A proline in a loop of the target, a bacterial DUF4198 domain-containing protein, sits among the framework and loop side chains of a nanobody. The structures and outcomes described here all come from computation, and none has been measured in an experiment.

The target's sequence is: MRISTAFLATLLTAATAQAHDLWLDHKANGYELLYGHRHSGHSGQDTIEYKPDAVKQVVCFDTNGKAIGQGATESYPARLAGDCATAYALLSSGYWTKTPYGNKNVPKDQVEVAVSSWLSFEGVKRIDHWGQALARPLTQDLELVPLEDPLALGEGDKLRLLVTFRGQPAAKAVVAYDGKPRGETGPDGLVNVKVRHGGPQAIEATLRRALDGTKADEEVHTSTLSFDLGGRP

The starting nanobody is: EVQLVESGGGLVQPGGSLRLSCAASDYTFSETNYGWYRQAPGKGREFVAAIVPSGRTLYADSVKGRFTISRDNSKNTVYLQMNSLRAEDTAVYYCAALPQDPYEDNYWGQGTQVTVSS

The predicted pose of the binder on its target:
């Protein structure tokens, strides 16, 4: 008997959010770009040191969406001074190849047997202050754009997002909240997520683009939108 | 959901041979990568052999020349022919499906015990 109920779980095997987090940690005198497991449970954050040359952009934007500063990226961790309305960073660790021995940080033409291979781009946008001019893409990268002030939201409220790539609405981006898929964008690039708690928020979009290259089968772009709310996490 | 069922394990003398089979069900067998892995008591799971859809194979150094992975698309079955077995080959052997999607975890069978007794 016994057999019919086994079919329930198939929908959760769809593409999920990336296993590692990228975040901008806001301190009294600026920001640090960190990578790893932001919520690794009992001991707090578990960071992985990235190479400085993987950092492609660290930018501070004011409430009018004007770039007003760039980060220091010559050493780990990359740093951004001051207080930004939006702080943005882009990390690319280059080519990755899945092998029977595990994932390797090399193009597929450097392994004997490749299961799959991708070129990685990972962005993060942290919002600390809002202005209506920020309701638009600030970058050419995969980006989640709140259409209204996210800092005014509370638990149960709808966060309306536009996902963009190259400044245009991005279709087929998978959007996750706290690592759980919540939707996929259509041609208009729109998706809504329900705020589920106070405290730090993290919404991630993933977009995959096929490559016909000898070094990778696809580009994999991820972008995290983060901001803090009051109340209990 | 992918199901993988291993068979063919057992007790064998050093220098002997065994053939393991892995039946795959409810999956697109001919387009999928498969592997064999093994885990000895007190050790981590280690790679043994893999085969990709084109038929290309990869072997761990410890088994090259002694083990052969193969597949039969008509039977949705992957095989591991193990020859010249040694005591250090004693382990639970697992069949795995290796999805191409970077975010999809590998699928594992239940394992089959291979014991090489001196």
């Amino acid at each position: 008997m016994r057999i019919s109920t086994a079919f329930l779980a198939t929908l959760l095997t769809a593409a999920t959010a990336q296993a590692h987090d990228l975040w901008l940690d806001h301190k009294a005198n600026g920001y640090e770009l960190l990578y790893g497991h932001r919520h690794s449970g009992h001991s707090g954050q578990d960071t992985i040191e990235y190479k400085p040359d993987a950092v492609k952009q660290v930018v501070c934007f004011d409430t009018n969406g004007k770039a007003i500063g760039q980060g220091a990226t010559e050493s780990y961790p990359a740093r951004l001074a001051g207080d930004c309305a939006t702080a943005y960073a882009l990390l690319s660790s280059g080519y990755w190849t899945k092998t029977p021995y595990g994932n390797k940080n090399v193009p597929k033409d450097q392994v004997e047997v490749a299961v799959s291979s991708w070129l990685s781009f990972e962005g993060v946008k942290r919002i600390d202050h809002w202005g209506q001019a920020l309701a638009r893409p600030l970058t050419q990268d995969l980006e989640l754009v709140p259409l209204e002030d996210p800092l005014a939201l509370g638990e149960g409220d709808k966060l309306r997002l536009l996902v963009t790539f190259r400044g245009q609405p991005a279709a087929k981006a998978v959007v996750a909240y706290d690592g759980k898929p919540r939707g996929e964008t259509g041609p208009d690039g729109l998706v809504n997520v329900k705020v589920r708690h106070g405290g730090p928020q993290a919404i991630e979009a993933t977009l995959r683009r096929a490559l016909d290259g000898t070094k990778a089968d696809e580009e994999v772009h991820t972008s995290t939108l983060s901001f803090d709310l009051g109340g209990r996490p | 959901e992918v199901q993988l069922v291993e068979s063919g394990g057992g007790l064998v003398q050093p220098g002997g041979s065994l053939r393991l089979s892995c039946a795959a069900s409810d999956y697109t067998f001919s387009e999928t990568n498969y592997g064999w892995y093994r885990q000895a008591p007190g050790k981590g799971r280690e790679f043994v052999a893999a085969i990709v859809p084109s038929g290309r194979t990869l072997y761990a150094d410890s088994v090259k020349g002694r083990f052969t992975i193969s597949r039969d698309n008509s039977k949705n079955t992957v095989y591991l022919q193990m020859n010249s077995l040694r005591a250090e080959d004693t382990a639970v052997y697992y069949c795995a499906a290796l999805p191409q999607d970077p975010y999809e975890d590998n699928y594992w069978g239940q394992g089959t015990q291979v014991t090489v007794s001196s």

Numbering runs sequentially along each chain, without an antibody scheme. The proline is target P100: binder F47, A50, L58 and L98 surround it, and binder Y37 hydrogen-bonds to its backbone. The binder's CDR2 meets target E112 and V113, CDR1 meets V115, and CDR3 reaches K98, S116, W118, R208 and V220. Each step mutates the best design so far, called the parent.

Is V52T expected to increase the binder's affinity for the target? Yes, an increase is expected, and T52 is carried forward. This CDR2 position only grazes target V113, before and after. Threonine keeps valine's branched shape and trades a methyl for a hydroxyl, but the contacts do not explain the gain.

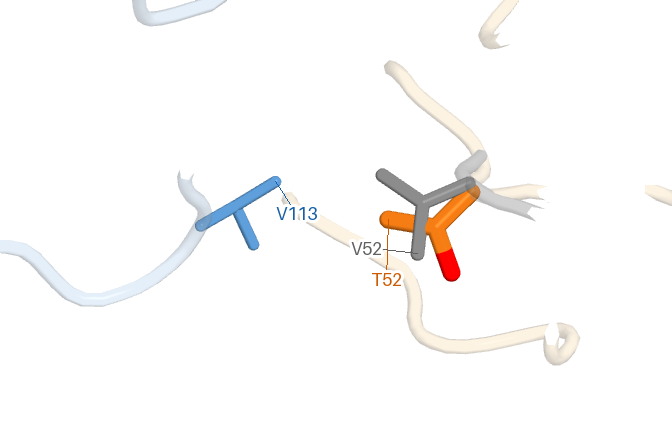
V52T is shown beside target V113, with the old binder laid onto the new pose, the old side chain gray, the new one orange and the target's residues blue. In every panel, a dashed line is a polar contact in that particular model; the text counts only contacts that most of the models share.

Does N33Q+Q100K undermine what the parent does well? No, it is predicted to build on it, and both mutations are kept. In a shifted pose, CDR1's Q33 still lies against target V115 and adds a hydrogen bond to the backbone of A114. In CDR3, K100 retains glutamine's contacts with target V115 and S116. The longer reach of Q33 is a plausible cause, though neither mutation is tested alone.

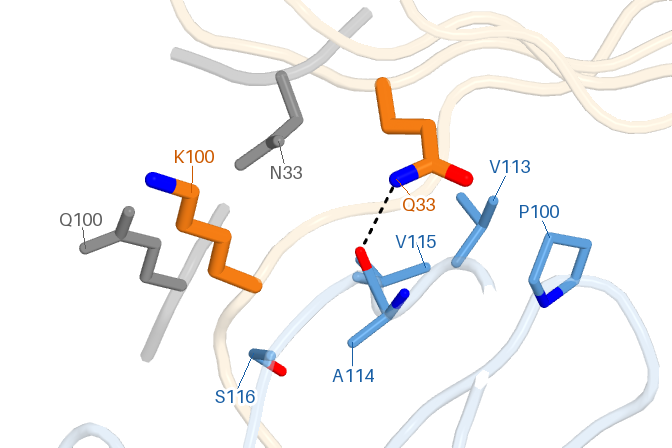
N33Q+Q100K is shown with target P100 and V113 through S116.

Should you expect D101S+P102R+Y107M to boost binding? No, expect a decline, so the parent stays. Binder D101's salt bridge to target R208 and P102's contact with W118 give way to a different pose. There, S101 meets target Y35 and W96, R102 pairs with target E122 and E204, and M107 has no stable partner. The new charge pairs apparently fail to repay the loss of the original CDR3 arrangement.

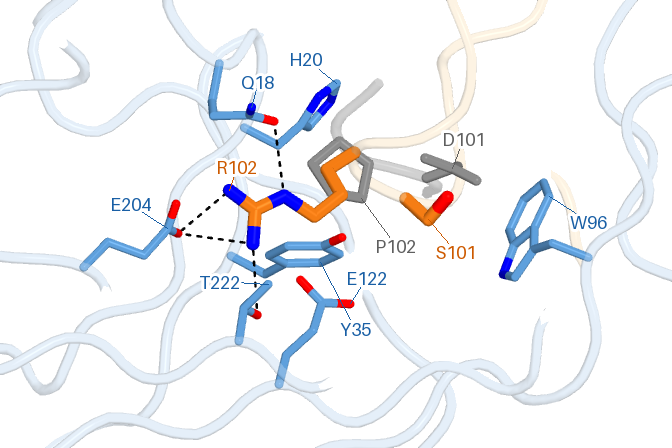
D101S+P102R is shown near target Y35, W96, E122 and E204, with the old binder laid onto the new pose.

Is the reversal T52V expected to raise affinity? No, a large decrease is expected, and T52 stays. Either residue merely brushes target V113, yet with valine, binder Q33 loses its hydrogen bond to target A114. Threonine may therefore help indirectly, by positioning nearby parts of the binder.

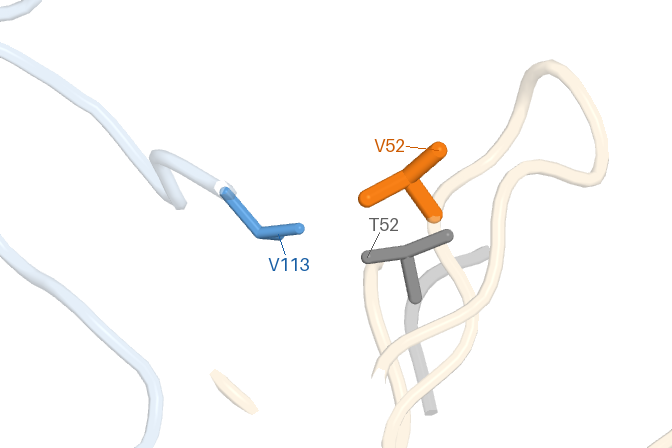
T52V is shown beside target V113.

Does P102F weaken the parent's hold on the target? Yes, it is predicted to, and it is dropped. Phenylalanine keeps proline's contact with target W118 and also reaches V220, which binder Y103 stops touching. The neighboring rings may be competing for the same surface.

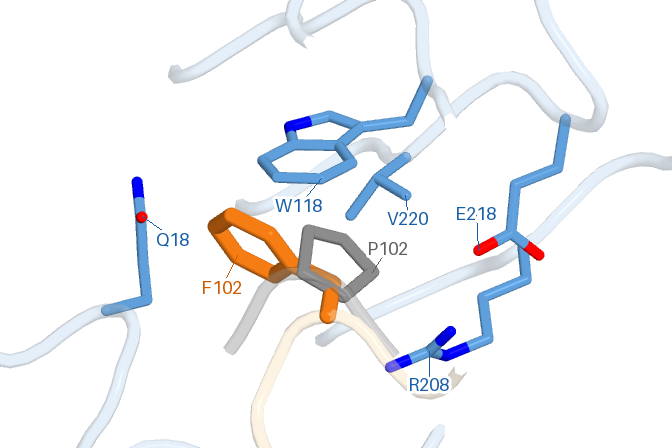
P102F is shown with target W118, R208, E218 and V220.

Is L58Y likely to boost binding? No, expect a steep decline, leaving the parent in place. Leucine in CDR2 spans target P100 and V113, whereas tyrosine meets only V113. The pose shifts, and binder Q33 and R56 lose their hydrogen bonds to the target backbone at A114 and E112. The ring seems too bulky here.

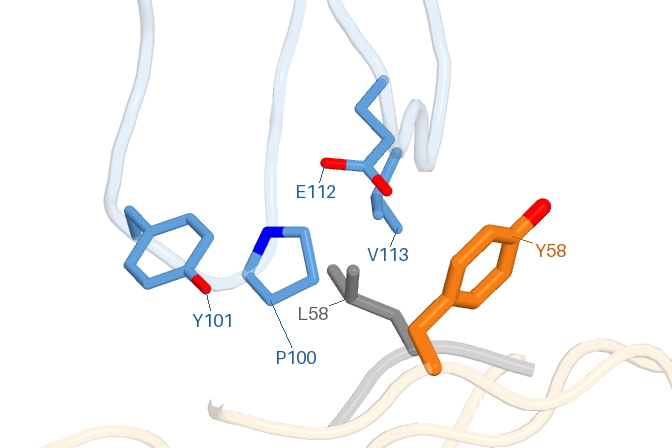
L58Y is shown among target P100, Y101, E112 and V113.

Is P99I expected to increase affinity? No, little change is expected, and the parent stays. The pose shifts, but binder position 99 still bonds to target K98 through its backbone, which isoleucine can do as well as proline.

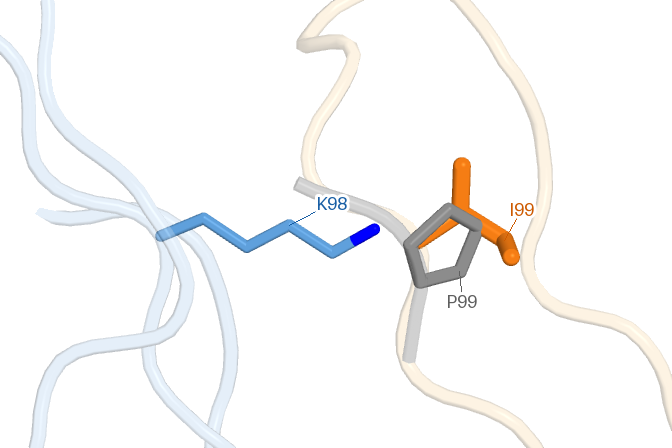
P99I is shown beside target K98, with the old binder laid onto the new pose.

Does Y103M undercut the parent? No, it is predicted to keep pace, though it is not adopted. Tyrosine makes a backbone hydrogen bond with target A17 and rests against A17, Q18, V220 and T222. Methionine, in a shifted pose, only skims target R208. The contacts do not explain why this costs so little.

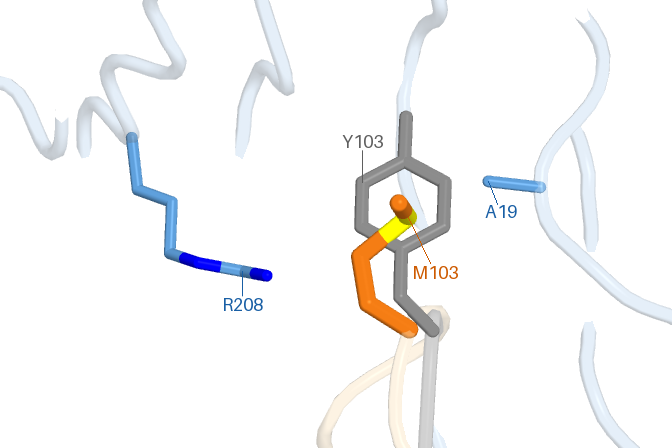
Y103M is shown near target A19 and R208, with the old binder laid onto the new pose.

Should you expect a boost from Q33D+L58K+Y103H? No, expect a sharp decline, and the parent stands. No reliable pose emerges, so the new contacts are unknown. In the parent, Q33 and L58 lie against nonpolar target residues, V115 for the former and P100 and V113 for the latter. Burying charges there may be costly, though H103 could share the blame.

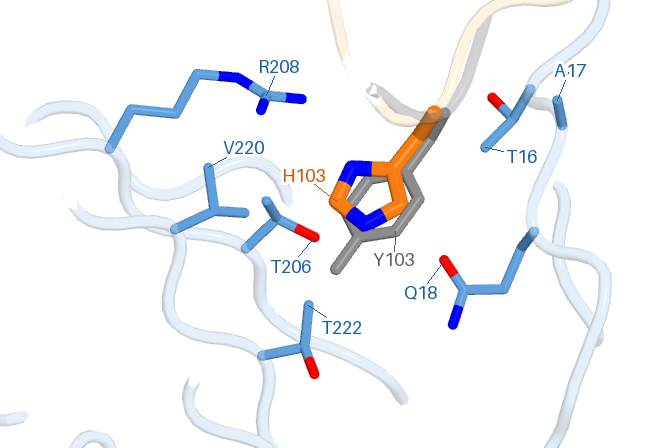
Y103H is shown near target A17, Q18, V220 and T222, with the variant laid onto the parent's pose.

Is D101W+Y107P expected to improve affinity? No, a large decrease is expected, and both are discarded. The binder cannot be placed with confidence. Tryptophan cannot replace D101's salt bridge to target R208, and although Y107 hardly reaches target L12, proline there could distort the base of CDR3.

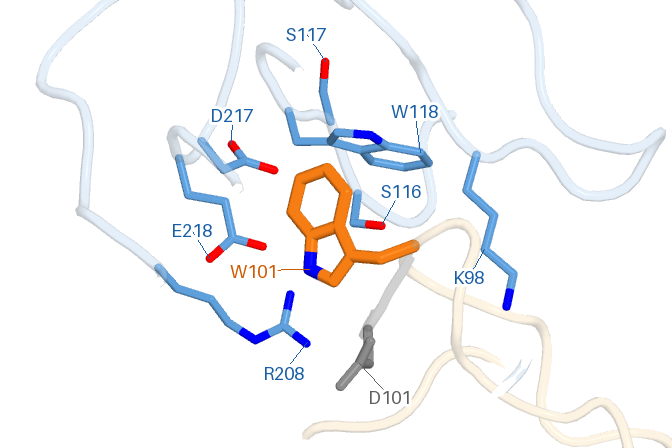
D101W is shown near target K98, W118 and R208, with the variant laid onto the parent's pose.

Does P99L undermine the parent's strengths? No, it keeps pace in the prediction, and the parent is retained. As with isoleucine, the pose moves while the backbone bond to target K98 survives, suggesting that this position accepts various aliphatic side chains.

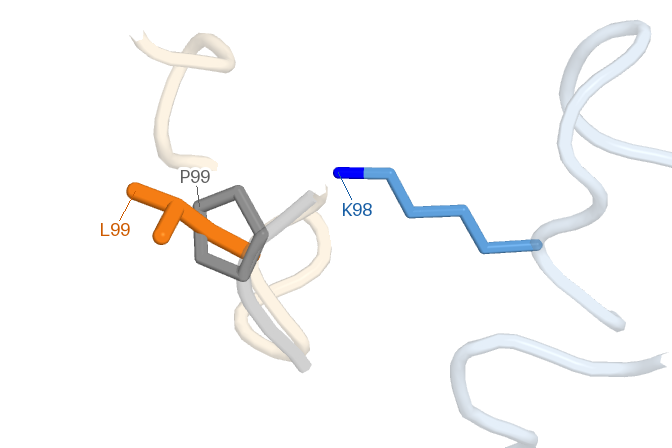
P99L is shown beside target K98.

Should you expect P99G+Y107F to strengthen binding? No, expect a large decline, so neither is kept. There is no trustworthy pose to inspect. Glycine may loosen the backbone that bonds to target K98, but the loss of binder Y107's hydroxyl cannot be ruled out as a cause.

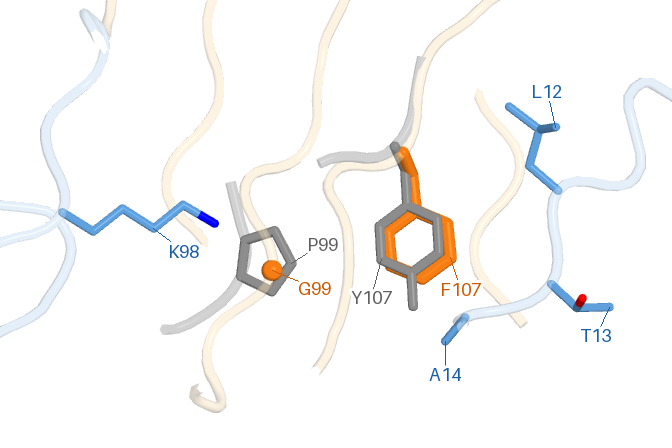
P99G+Y107F is shown near target L12, T13, A14 and K98, with the variant laid onto the parent's pose.

Is Y59W+K100R+Y103Q expected to increase affinity? No, a large drop is expected, and the parent stays. In a shifted pose, R100 gains a salt bridge to target D217 and a hydrogen bond to the backbone of V115. Q103 gives up tyrosine's packing and backbone bond, while W59, like Y59, only grazes target Y101. Added polar contacts do not guarantee a better design, and no single mutation can be blamed.

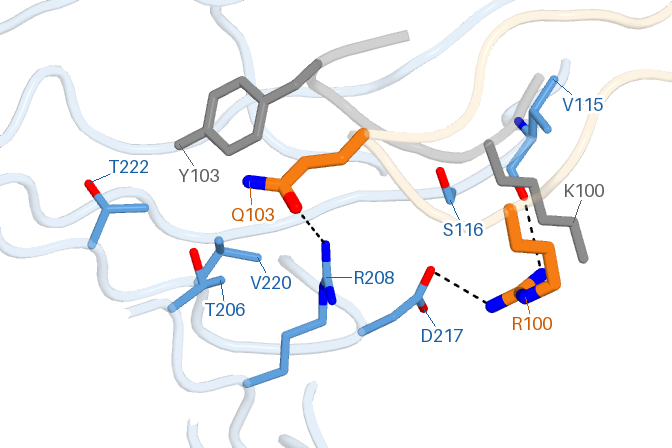
K100R+Y103Q is shown with target V115, S116, R208, D217 and T222.

Does Y107R erode what the parent achieves? No, it is predicted to hold level, and it is not carried forward. Tyrosine's faint touch on target L12 disappears and arginine finds no lasting partner, so this position appears peripheral.

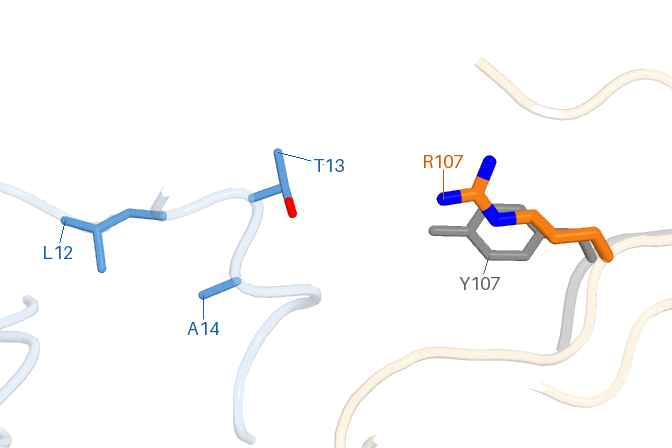
Y107R is shown near target L12, T13 and A14.

Is a boost in binding likely from L58R? No, expect a severe decline, and the parent remains. The variant has no dependable pose. A long, charged side chain probably fits poorly where leucine lies against nonpolar target P100 and V113.

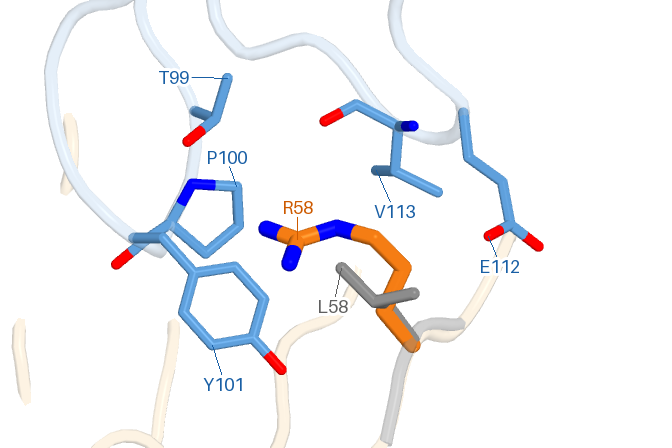
L58R is shown among target P100, Y101, E112 and V113, with the variant laid onto the parent's pose.

Is Q33N+L58A expected to raise affinity? No, a decrease is expected, and the pair is set aside. The shorter N33 touches target V115 but loses the bond to A114, and A58 touches target V113 but loses P100. As the pose shifts, binder Y103 trades target V220 for A19. Either shortened side chain could be responsible.

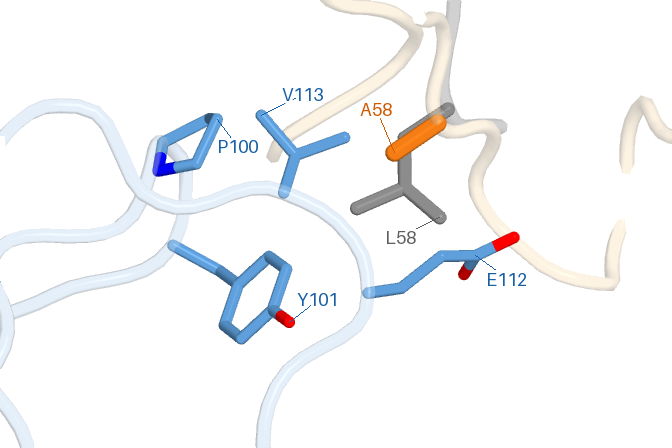
L58A is shown among target P100, Y101, E112 and V113.

Does L58A+P99V+Y103F undermine what the parent does well? No, it is predicted to build on it, and it becomes the parent. A58 again touches only target V113, and V99 keeps the backbone bond to target K98. F103 loses tyrosine's backbone bond and its contacts with target Q18 and T222, resting on A17, R208 and V220.

With the shift in pose, binder Q33 gains a hydrogen bond to the backbone of target V113 and T52 settles against that same valine, while binder K100 stops packing against target S116. The small alanine may let these loops sit closer when Q33 is present, but the credit belongs to the mutations together.

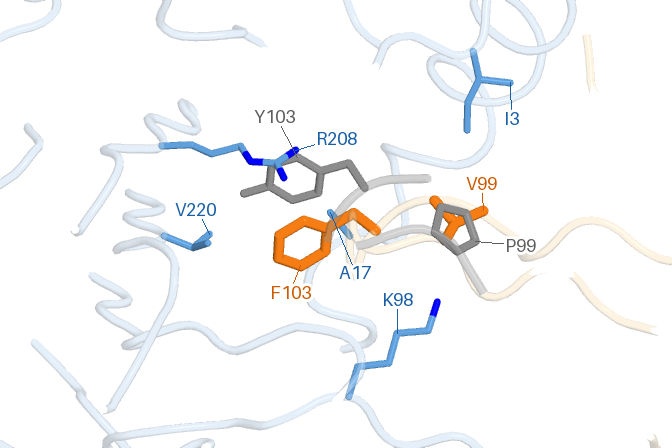
P99V+Y103F is shown with target A17, K98, R208 and V220, with the old binder laid onto the new pose.

The best design overall carries N33Q+V52T+L58A+P99V+Q100K+Y103F. It is predicted to be far better than the start, with moderate confidence in its modelled interface.

Its sequence is: EVQLVESGGGLVQPGGSLRLSCAASDYTFSETQYGWYRQAPGKGREFVAAITPSGRTAYADSVKGRFTISRDNSKNTVYLQMNSLRAEDTAVYYCAALVKDPFEDNYWGQGTQVTVSS

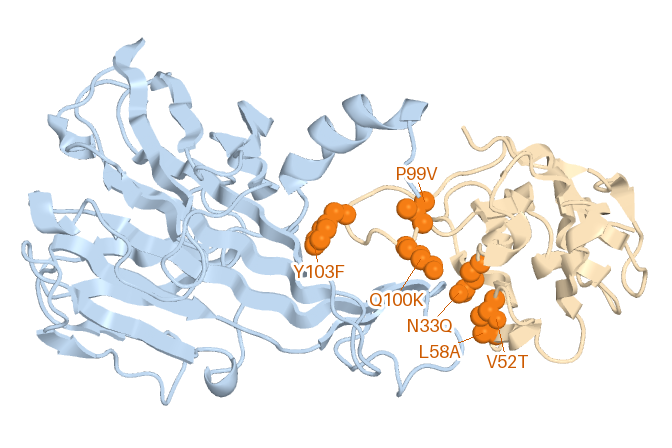
The final complex is shown with the target pale blue, the binder pale orange and the side chains that differ from the start as orange spheres.

The predictions favor a binder that encloses target P100 with nonpolar F47, A50 and L98, and bonds to the target's backbone through Y37, R56 and a glutamine at 33. They prefer threonine to valine at binder position 52. At 58 they favor an aliphatic residue, either leucine or, alongside Q33, V99 and F103, alanine.

In CDR3, the favored design bonds to target K98 and S116 through the backbone at 99 and 100, with N106 also reaching K98. It keeps an acidic D101 for target R208, a compact P102 against target W118, and a nonpolar F103 over target V220. Proline or an aliphatic residue suits position 99, methionine is tolerated at 103, and arginine is tolerated at 107.

The predictions argue against bulky or charged residues at binder position 58 and a large ring at 102. Less certainly, because these mutations come only in combinations, they also discourage shortening Q33, placing glycine at 99 and removing the charge of D101.